How does a small helical protein hold on to a surface where greasy side chains lie right beside charged ones? That was the problem posed by this site on a DUF3574 domain-containing protein from Pantoea. Its strands and loops offered methionine, leucine and valine to bury, but also acidic and basic groups that are costly to strip of water.

The target sequence was: MMMSDLFRTPYKSFCSLVALLLLAGCQTAPARLQPIPQHNAPVALCGAGEMMMQTTLWLSAVPEREWQPFLREELMPHFGDTLTSYDAAGKGEARRVVVLLYPPDVAFSAVIERARDRYRTRFNAKTTTRIDTLVCAAVR

The starting minibinder, 63 residues long, was: QPSRFAGISEKDRRAFLAYFEILRAQNGGDEKKTRETFMNFLRQMVPDSSEDDLRDLERIILQ

The predicted pose of the binder on its target:
């Protein structure tokens, strides 16, 4: 019956009720009212920098003739631009210190462990200490 | 309602997770020692956070 469609005048009223329900739902909708509080700002962990692994190795010093090839062969191919080494002393022991900065990835850690194992066995090293942390670094 | 750290970037979360996995490997799989070391690191990284906030951060990183 065509009059059934005209009886959808309550449909206009239903649309008004739906609009009111949407407004009430919107006012109580959790998603709209999950505000990001001012103190809920993202943690600015690194600011302009990047999170990088920093590994520091303390190695019992071996003669320069053995040290330089080891460094060049076992570490430099993997860490090149972000490898720093220097000489130090600890409790009457000469030490080689290596600082490695690299993306946080277990593959780099595996290279470091292989290098520590080889250093320990090749030179009978008493010290192959490893110190790890995650840092904010402005590499670029 | 949401954790203070709910807005951590996925890049940062993955970096923390990789660090956790490196610590786990270095500790021979010792979960308790790894979590203790990781929590000490988080305390240093975010020094103004409560212990509850840090546990929430750990949960977000590992989950």
């Amino acid at each position: 019956m065509m009059m059934s469609d005209l009886f959808r005048t309550p449909y206009k009223s239903f649309c008004s009720l739906v609009a009111l329900l949407l407004l009430a739902g919107c006012q109580t909708a959790p998603a709209r009212l999950q505000p990001i509080p001012q103190h809920n700002a993202p943690v600015a962990l690194c600011g302009a920098g990047e999170m990088m692994m920093q590994t520091t190795l303390w190695l019992s010093a071996v003669p320069e003739r053995e040290w330089q090839p080891f460094l060049r062969e076992e570490l430099m191919p993997h860490f090149g631009d972000t490898l720093t080494s220097y000489d130090a002393a600890g409790k009457g022991e000469a030490r080689r210190v290596v600082v490695l900065l690299y993306p946080p990835d277990v593959a780099f850690s595996a290279v470091i462990e292989r290098a520590r194992d080889r250093y320990r066995t090749r030179f009978n090293a008493k010290t192959t200490t490893r110190i790890d942390t995650l840092v904010c670094a402005a590499v670029r | 309602q949401p954790s203070r750290f709910a807005g951590i970037s996925e890049k940062d979360r993955r970096a923390f997770l990789a660090y956790f996995e490196i610590l786990r490997a270095q500790n021979g799989g010792d979960e308790k020692k790894t979590r203790e070391t990781f929590m000490n690191f988080l305390r240093q990284m975010v020094p103004d956070s409560s212990e509850d906030d840090l546990r929430d951060l750990e949960r977000i990183i590992l989950q």

Every structure and binding outcome here was predicted by computer, and none was measured. Each variant was made from, and compared with, the best design up to that point, which I call the template.

The first variant was F5L+A18K. The binder's Phe5, in a loop, rested on target Val43, while Ala18, in helix 1, lay against target Pro104. Predicted binding became far weaker. Lys18 still met Pro104, but Leu5 had no lasting contact. Either the lost aromatic contact or a charge beside the proline could have been responsible.

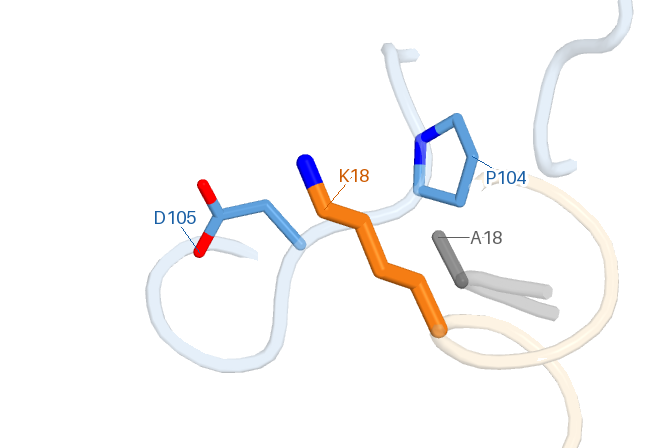
A18K is shown with the old side chain in gray, the new one in orange, and target Pro104 and Asp105 in blue. The close-ups each come from a single predicted structure, whose polar contacts are dashed; the text follows the consensus of the predictions, so the two can differ.

A18M+I61V changed the same alanine beside Pro104, along with Ile61 in helix 3, which had no regular partner on the target. Predicted binding was stronger, and this variant became the template. Met18 reached target Met53, Pro104, Asp105 and Val106, while the binder's Ile22 and Gln26 traded some contacts for target Asp132. Fuller coverage by the methionine was a plausible cause, though neither substitution was tested alone.

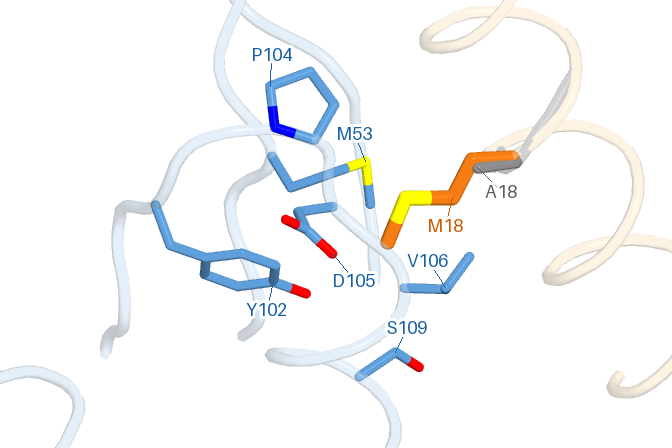
A18M is shown near target Met53, Pro104, Asp105 and Val106, with the old binder laid onto the new pose.

G7I replaced a loop glycine whose backbone formed a hydrogen bond with the backbone of target Val43. This weakened predicted binding. The hydrogen bond survived, so the contacts offered no explanation. Perhaps the loop needed a shape that glycine adopts more easily than isoleucine.

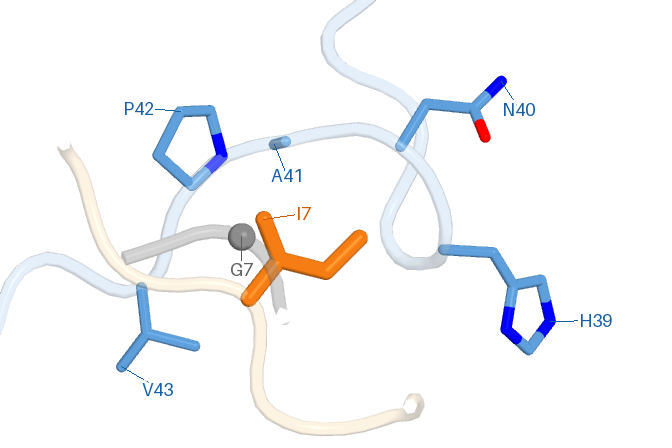
G7I appears beside the target stretch from His39 to Val43.

M18H exchanged the methionine spanning target Met53, Pro104, Asp105 and Val106 for histidine. Predicted binding hardly moved, and the template kept Met18. The ring touched the same residues, suggesting that this patch had no special need for methionine.

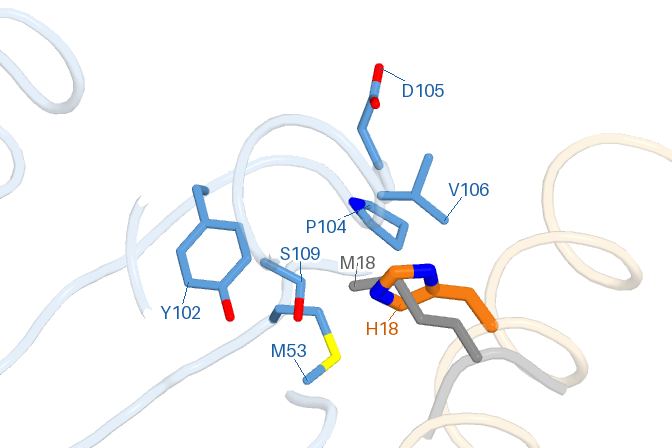
M18H is drawn with target Met53, Pro104, Asp105 and Val106.

F16Y added a hydroxyl to a helix 1 phenylalanine nestled among target Leu45, Met51 and Leu134. The result was much weaker predicted binding. Tyr16 kept those neighbors, although the binder's Ala15 lost touch with Leu134. The likely cost was placing a polar group in nonpolar surroundings, with nothing to replace its hydrogen bonds to water.

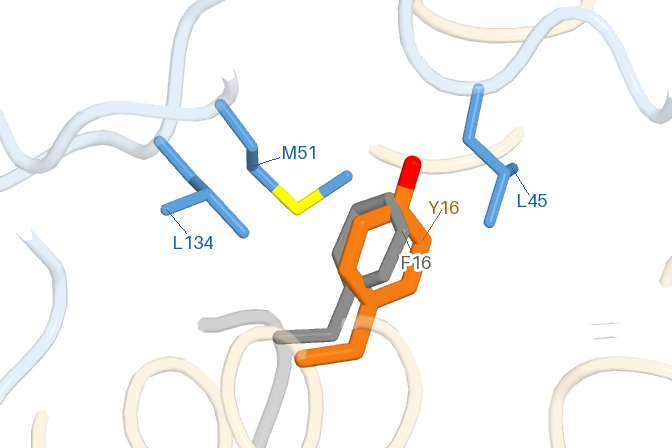
F16Y is shown among target Leu45, Met51 and Leu134.

G7S+Y19K altered the glycine bonded to target Val43 and also Tyr19 in helix 1, which lay across target Met53, Asp132, Thr133 and Leu134. Predicted binding fell sharply. The binder could not be placed reliably on the target, so there were no new contacts to interpret. Losing the broad tyrosine ring was a reasonable suspect, but the serine may have contributed.

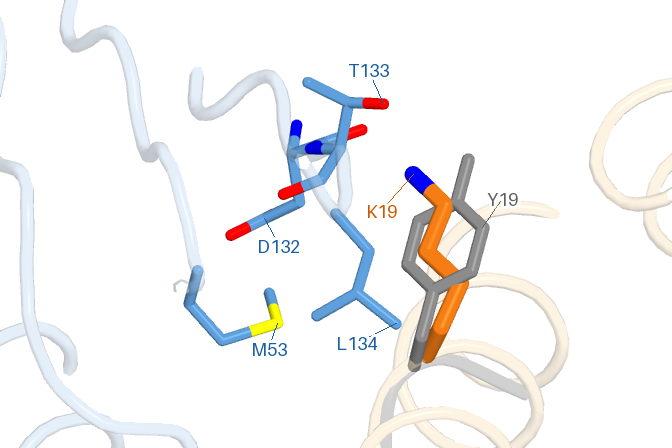
Y19K is shown near target Met53, Asp132, Thr133 and Leu134, with the variant laid onto the earlier design's pose.

M45F changed a helix 2 methionine that only grazed target Cys46, Met51 and Cys136. Binding was predicted to be stronger, and the substitution joined the template. Phe45 settled against target Met51, Val135 and Cys136. A flat, rigid ring probably filled space that the flexible methionine had occupied only loosely.

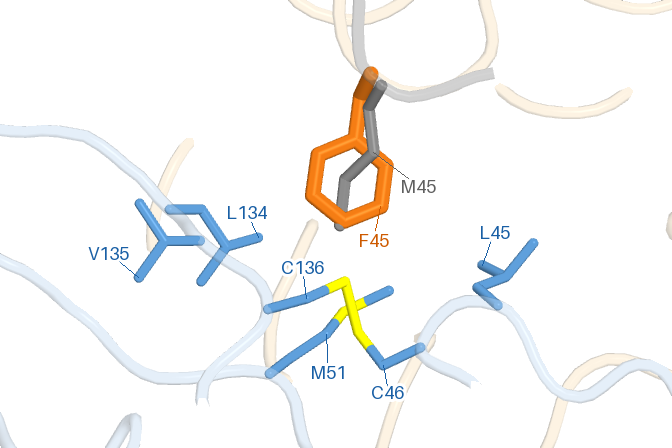
M45F appears with target Cys46, Met51, Val135 and Cys136.

Y19N put a short amide in place of the ring covering target Met53 and the strand from Asp132 to Leu134. Predicted binding was far weaker. Asn19 merely brushed Met53 and Leu134. With no second substitution to share the blame, this pointed to a need for a large side chain to cover that surface.

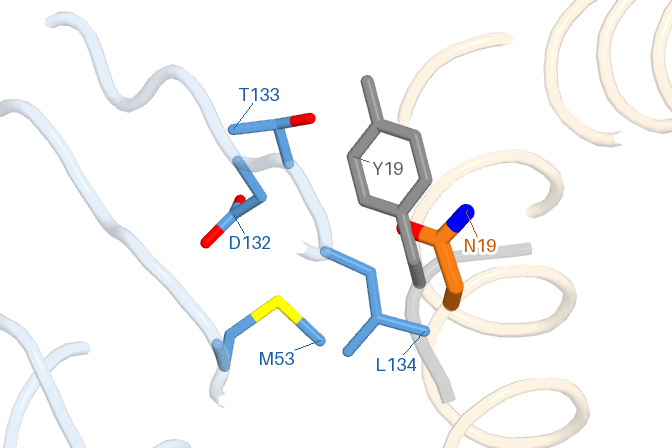
Y19N is drawn against target Met53, Asp132, Thr133 and Leu134.

R4Y+Y19W changed that same tyrosine and a loop arginine in marginal contact with target Val43. The pair gave weaker predicted binding. Tyr4 found target Ile36, and Trp19 retained the tyrosine's partners, but the binder's Met18 lost target Met53, and its Ile22 and Gln26 lost target Asp132. The bulkier ring may have displaced its neighbors, though an effect of Tyr4 could not be excluded.

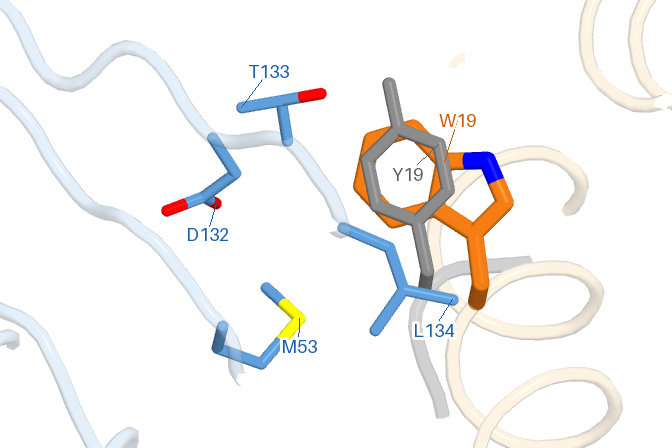
Y19W is shown beside target Met53, Asp132, Thr133 and Leu134.

F45Y put a hydroxyl on the ring lying against target Met51, Val135 and Cys136. Predicted binding weakened. Tyr45 held the same contacts, but the binder's loop lost both the Gly7 hydrogen bond to target Val43 and the contact of Phe5 with target Leu45. Accommodating a polar tip may have shifted the binder enough to loosen that loop.

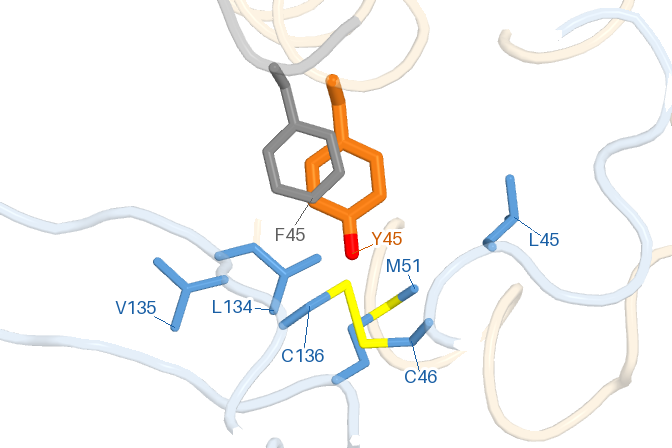
F45Y appears near target Leu45, Met51, Val135 and Cys136.

M18V shortened the side chain that stretched over target Met53, Pro104, Asp105 and Val106. Predicted binding grew stronger, and Val18 was carried forward. The valine touched only Pro104 and Asp105, but the binder's Ile22 gained target Ser109. Its Gln26 also switched a hydrogen bond from target Asp132 to Glu113 and leaned on target Arg130. A compact residue apparently let the rest of helix 1 sit better.

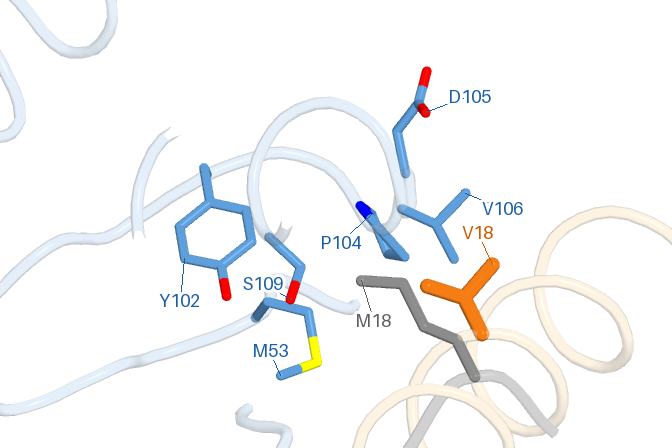
M18V is drawn with target Met53, Pro104, Asp105, Val106 and Ser109.

F16W enlarged the ring seated among target Leu45, Met51 and Leu134. Binding was predicted to be much weaker. Trp16 reached the same residues, while the binder's Ala15 lost Leu134, just as it had with Tyr16. Taken together, those variants suggested a snug, nonpolar space with little room for anything beyond phenylalanine.

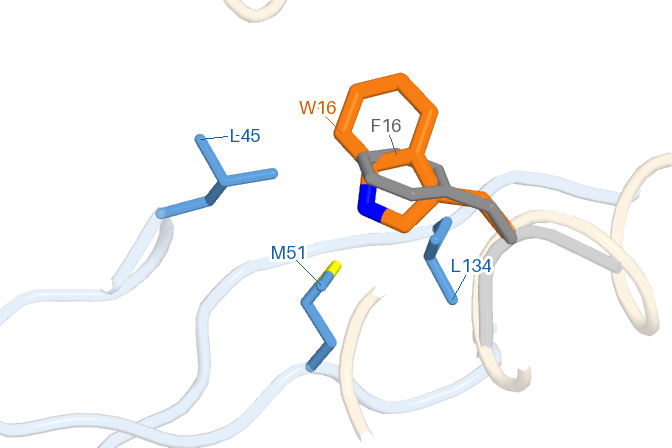
F16W is shown among target Leu45, Met51 and Leu134.

F41I replaced a helix 2 phenylalanine that rested on target Leu134. Predicted binding came out weaker. Ile41 still touched Leu134, and the binder's Phe45 picked up contacts, but in helix 1 Ala15 lost Leu134, and Tyr19 and Ile22 lost target Asp132. The ring may therefore have helped to brace the neighboring helix.

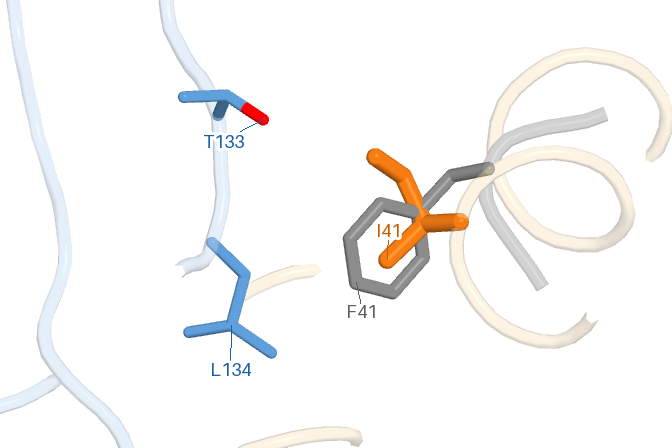
F41I appears beside target Thr133 and Leu134.

D12Q swapped a helix 1 aspartate touching target Met51 for a longer, neutral side chain. Predicted binding was essentially unchanged, so Asp12 stayed. Gln12 kept Met51, reached target Leu45 and formed a hydrogen bond to the backbone of target Val43, while the binder's Ile8 lost Leu45. The gains and the loss may simply have cancelled.

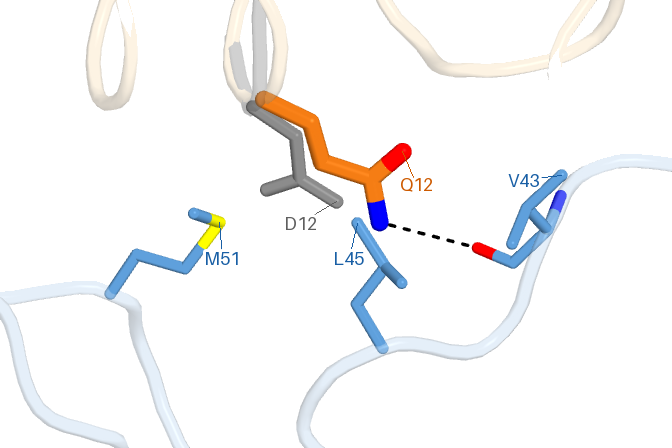
D12Q is drawn with target Val43, Leu45 and Met51.

I22V+V46P trimmed the helix 1 isoleucine that met target Met53, Ser109 and Asp132, and replaced a loop valine that skimmed target Leu45. Predicted binding was weaker. Val22 no longer reached Ser109, and Pro46 made no consistent contact, although the binder's Asp12 gained a hydrogen bond to the Leu45 backbone. Shorter reach, a loop constrained by proline, or both could have accounted for the result.

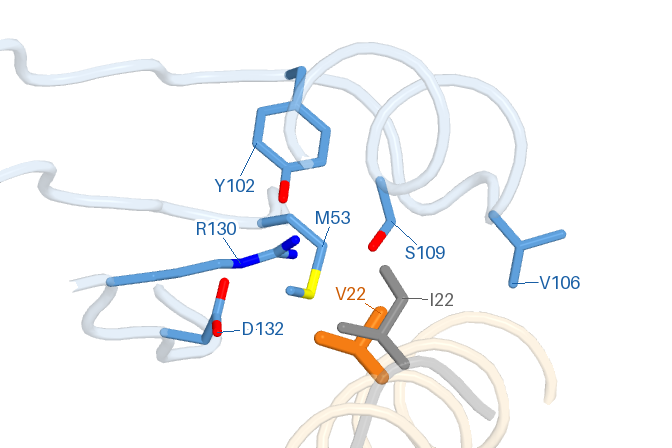
I22V is shown near target Met53, Ser109 and Asp132.

R55K exchanged one positive residue for another in helix 3, where the arginine had no persistent contact with the target. Predicted binding held level, and the template was retained. The lysine made no such contact either, consistent with a conservative change outside the interface.

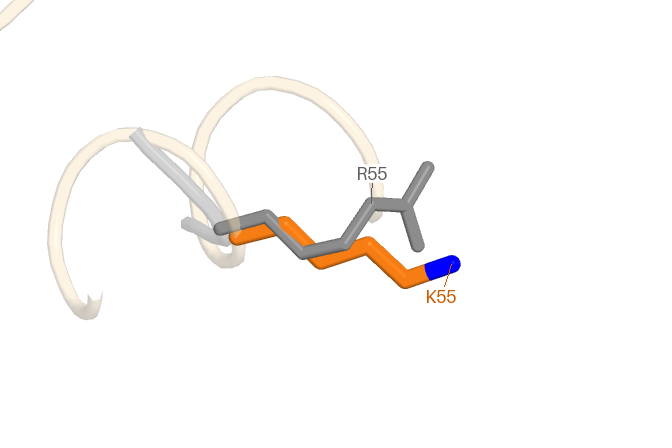
R55K is shown with no target residue near enough to draw.

R14Q removed a charge from helix 1, at an arginine that did not steadily engage the target. This made no appreciable difference to predicted binding, and Arg14 remained. Gln14 also stayed clear of the target, so the position probably mattered little, despite belonging to a helix that supplied much of the interface.

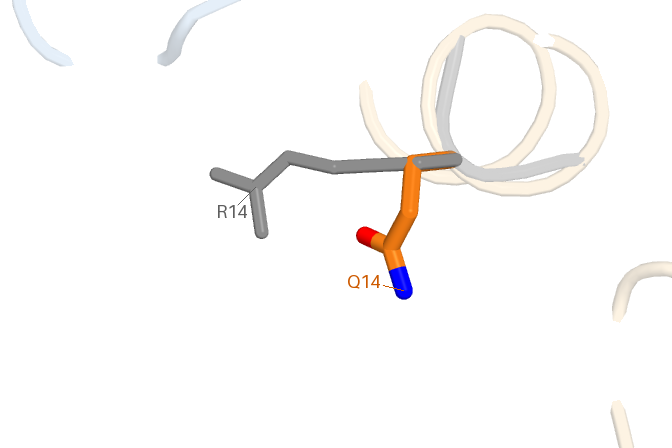
R14Q is shown with the old binder laid onto the new pose and no target residue within drawing range.

V18L lengthened the side chain that sat against target Pro104 and Asp105. Weaker predicted binding followed. Leu18 added target Val106, but the binder's Ile22 lost target Ser109, and its Gln26 left target Glu113 and Arg130 for Asp132. This reversed the rearrangement seen with valine, supporting the idea that extra reach here came at a price farther along the helix.

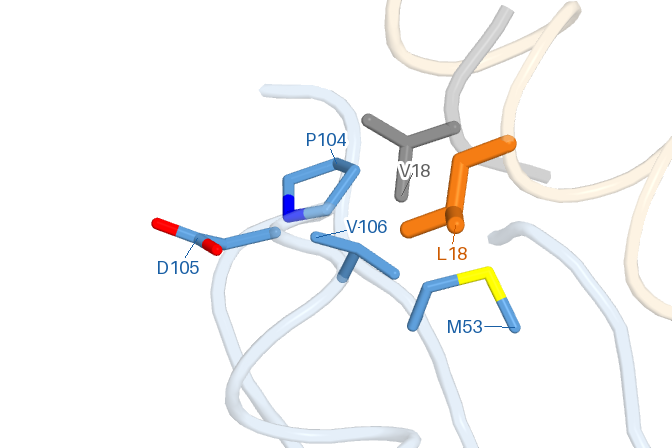
V18L appears with target Met53, Pro104, Asp105 and Val106.

V18K+Y19I changed both the valine on target Pro104 and Asp105 and the tyrosine over target Met53, Asp132, Thr133 and Leu134. The combination weakened predicted binding. Lys18 touched only Pro104, and Ile19 met target Met51, Met53, Pro104 and Leu134 while giving up Asp132 and Thr133. Isoleucine probably replaced only part of the ring's coverage, but its effect could not be separated from that of the lysine.

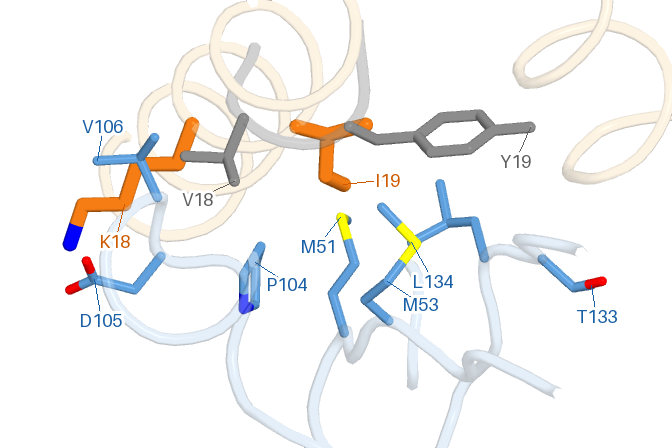
V18K+Y19I is drawn with target Met51, Met53, Pro104, Asp105 and Leu134.

The best design overall was thus the template that emerged from M18V. It differed from the start by A18V+M45F+I61V, and its predicted binding was far stronger, with a confidently modelled interface.

Its sequence was: QPSRFAGISEKDRRAFLVYFEILRAQNGGDEKKTRETFMNFLRQFVPDSSEDDLRDLERIVLQ

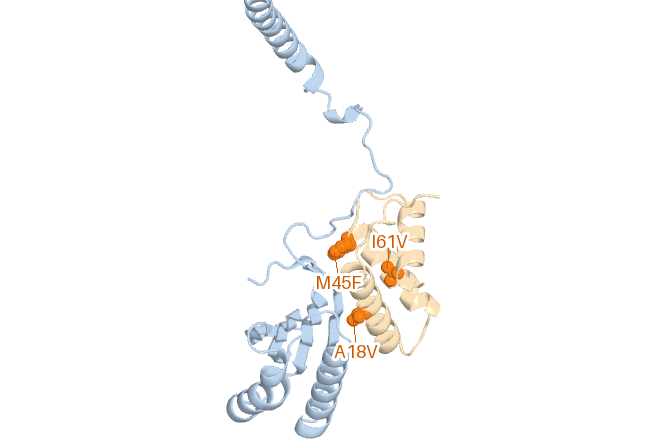
The whole final complex is shown with the target in pale blue, the binder in pale orange, and the side chains of A18V+M45F+I61V as orange spheres.

So what did this target want from a binder? The predictions favored a group of aromatic side chains over its nonpolar strands and the adjoining loop. In helix 1, that meant Phe16 against target Leu45, Met51 and Leu134, and Tyr19 across target Met53 and Asp132 to Leu134. In helix 2, it meant Phe41 on target Leu134 and Phe45 against target Met51, Val135 and Cys136. Beside target Pro104, a compact valine at binder position 18 did better than methionine or leucine, even though they touched more of the surface.

Around that center, the favored design kept Gly7 in its loop and Ile22 reaching toward target Ser109. Polar partners lay at the edges, with Gln26 hydrogen bonded to target Glu113 and Lys11 in a salt bridge with target Glu50, although neither position was varied. Binder positions 12, 14 and 55 tolerated the substitutions tried. The predictions argued against a hydroxyl at binder position 16 or 45, a larger ring at 16, a small polar residue at 19, and isoleucine at 7 or 41. On the whole, they favored side chains that fitted their own patch while leaving their neighbors well seated.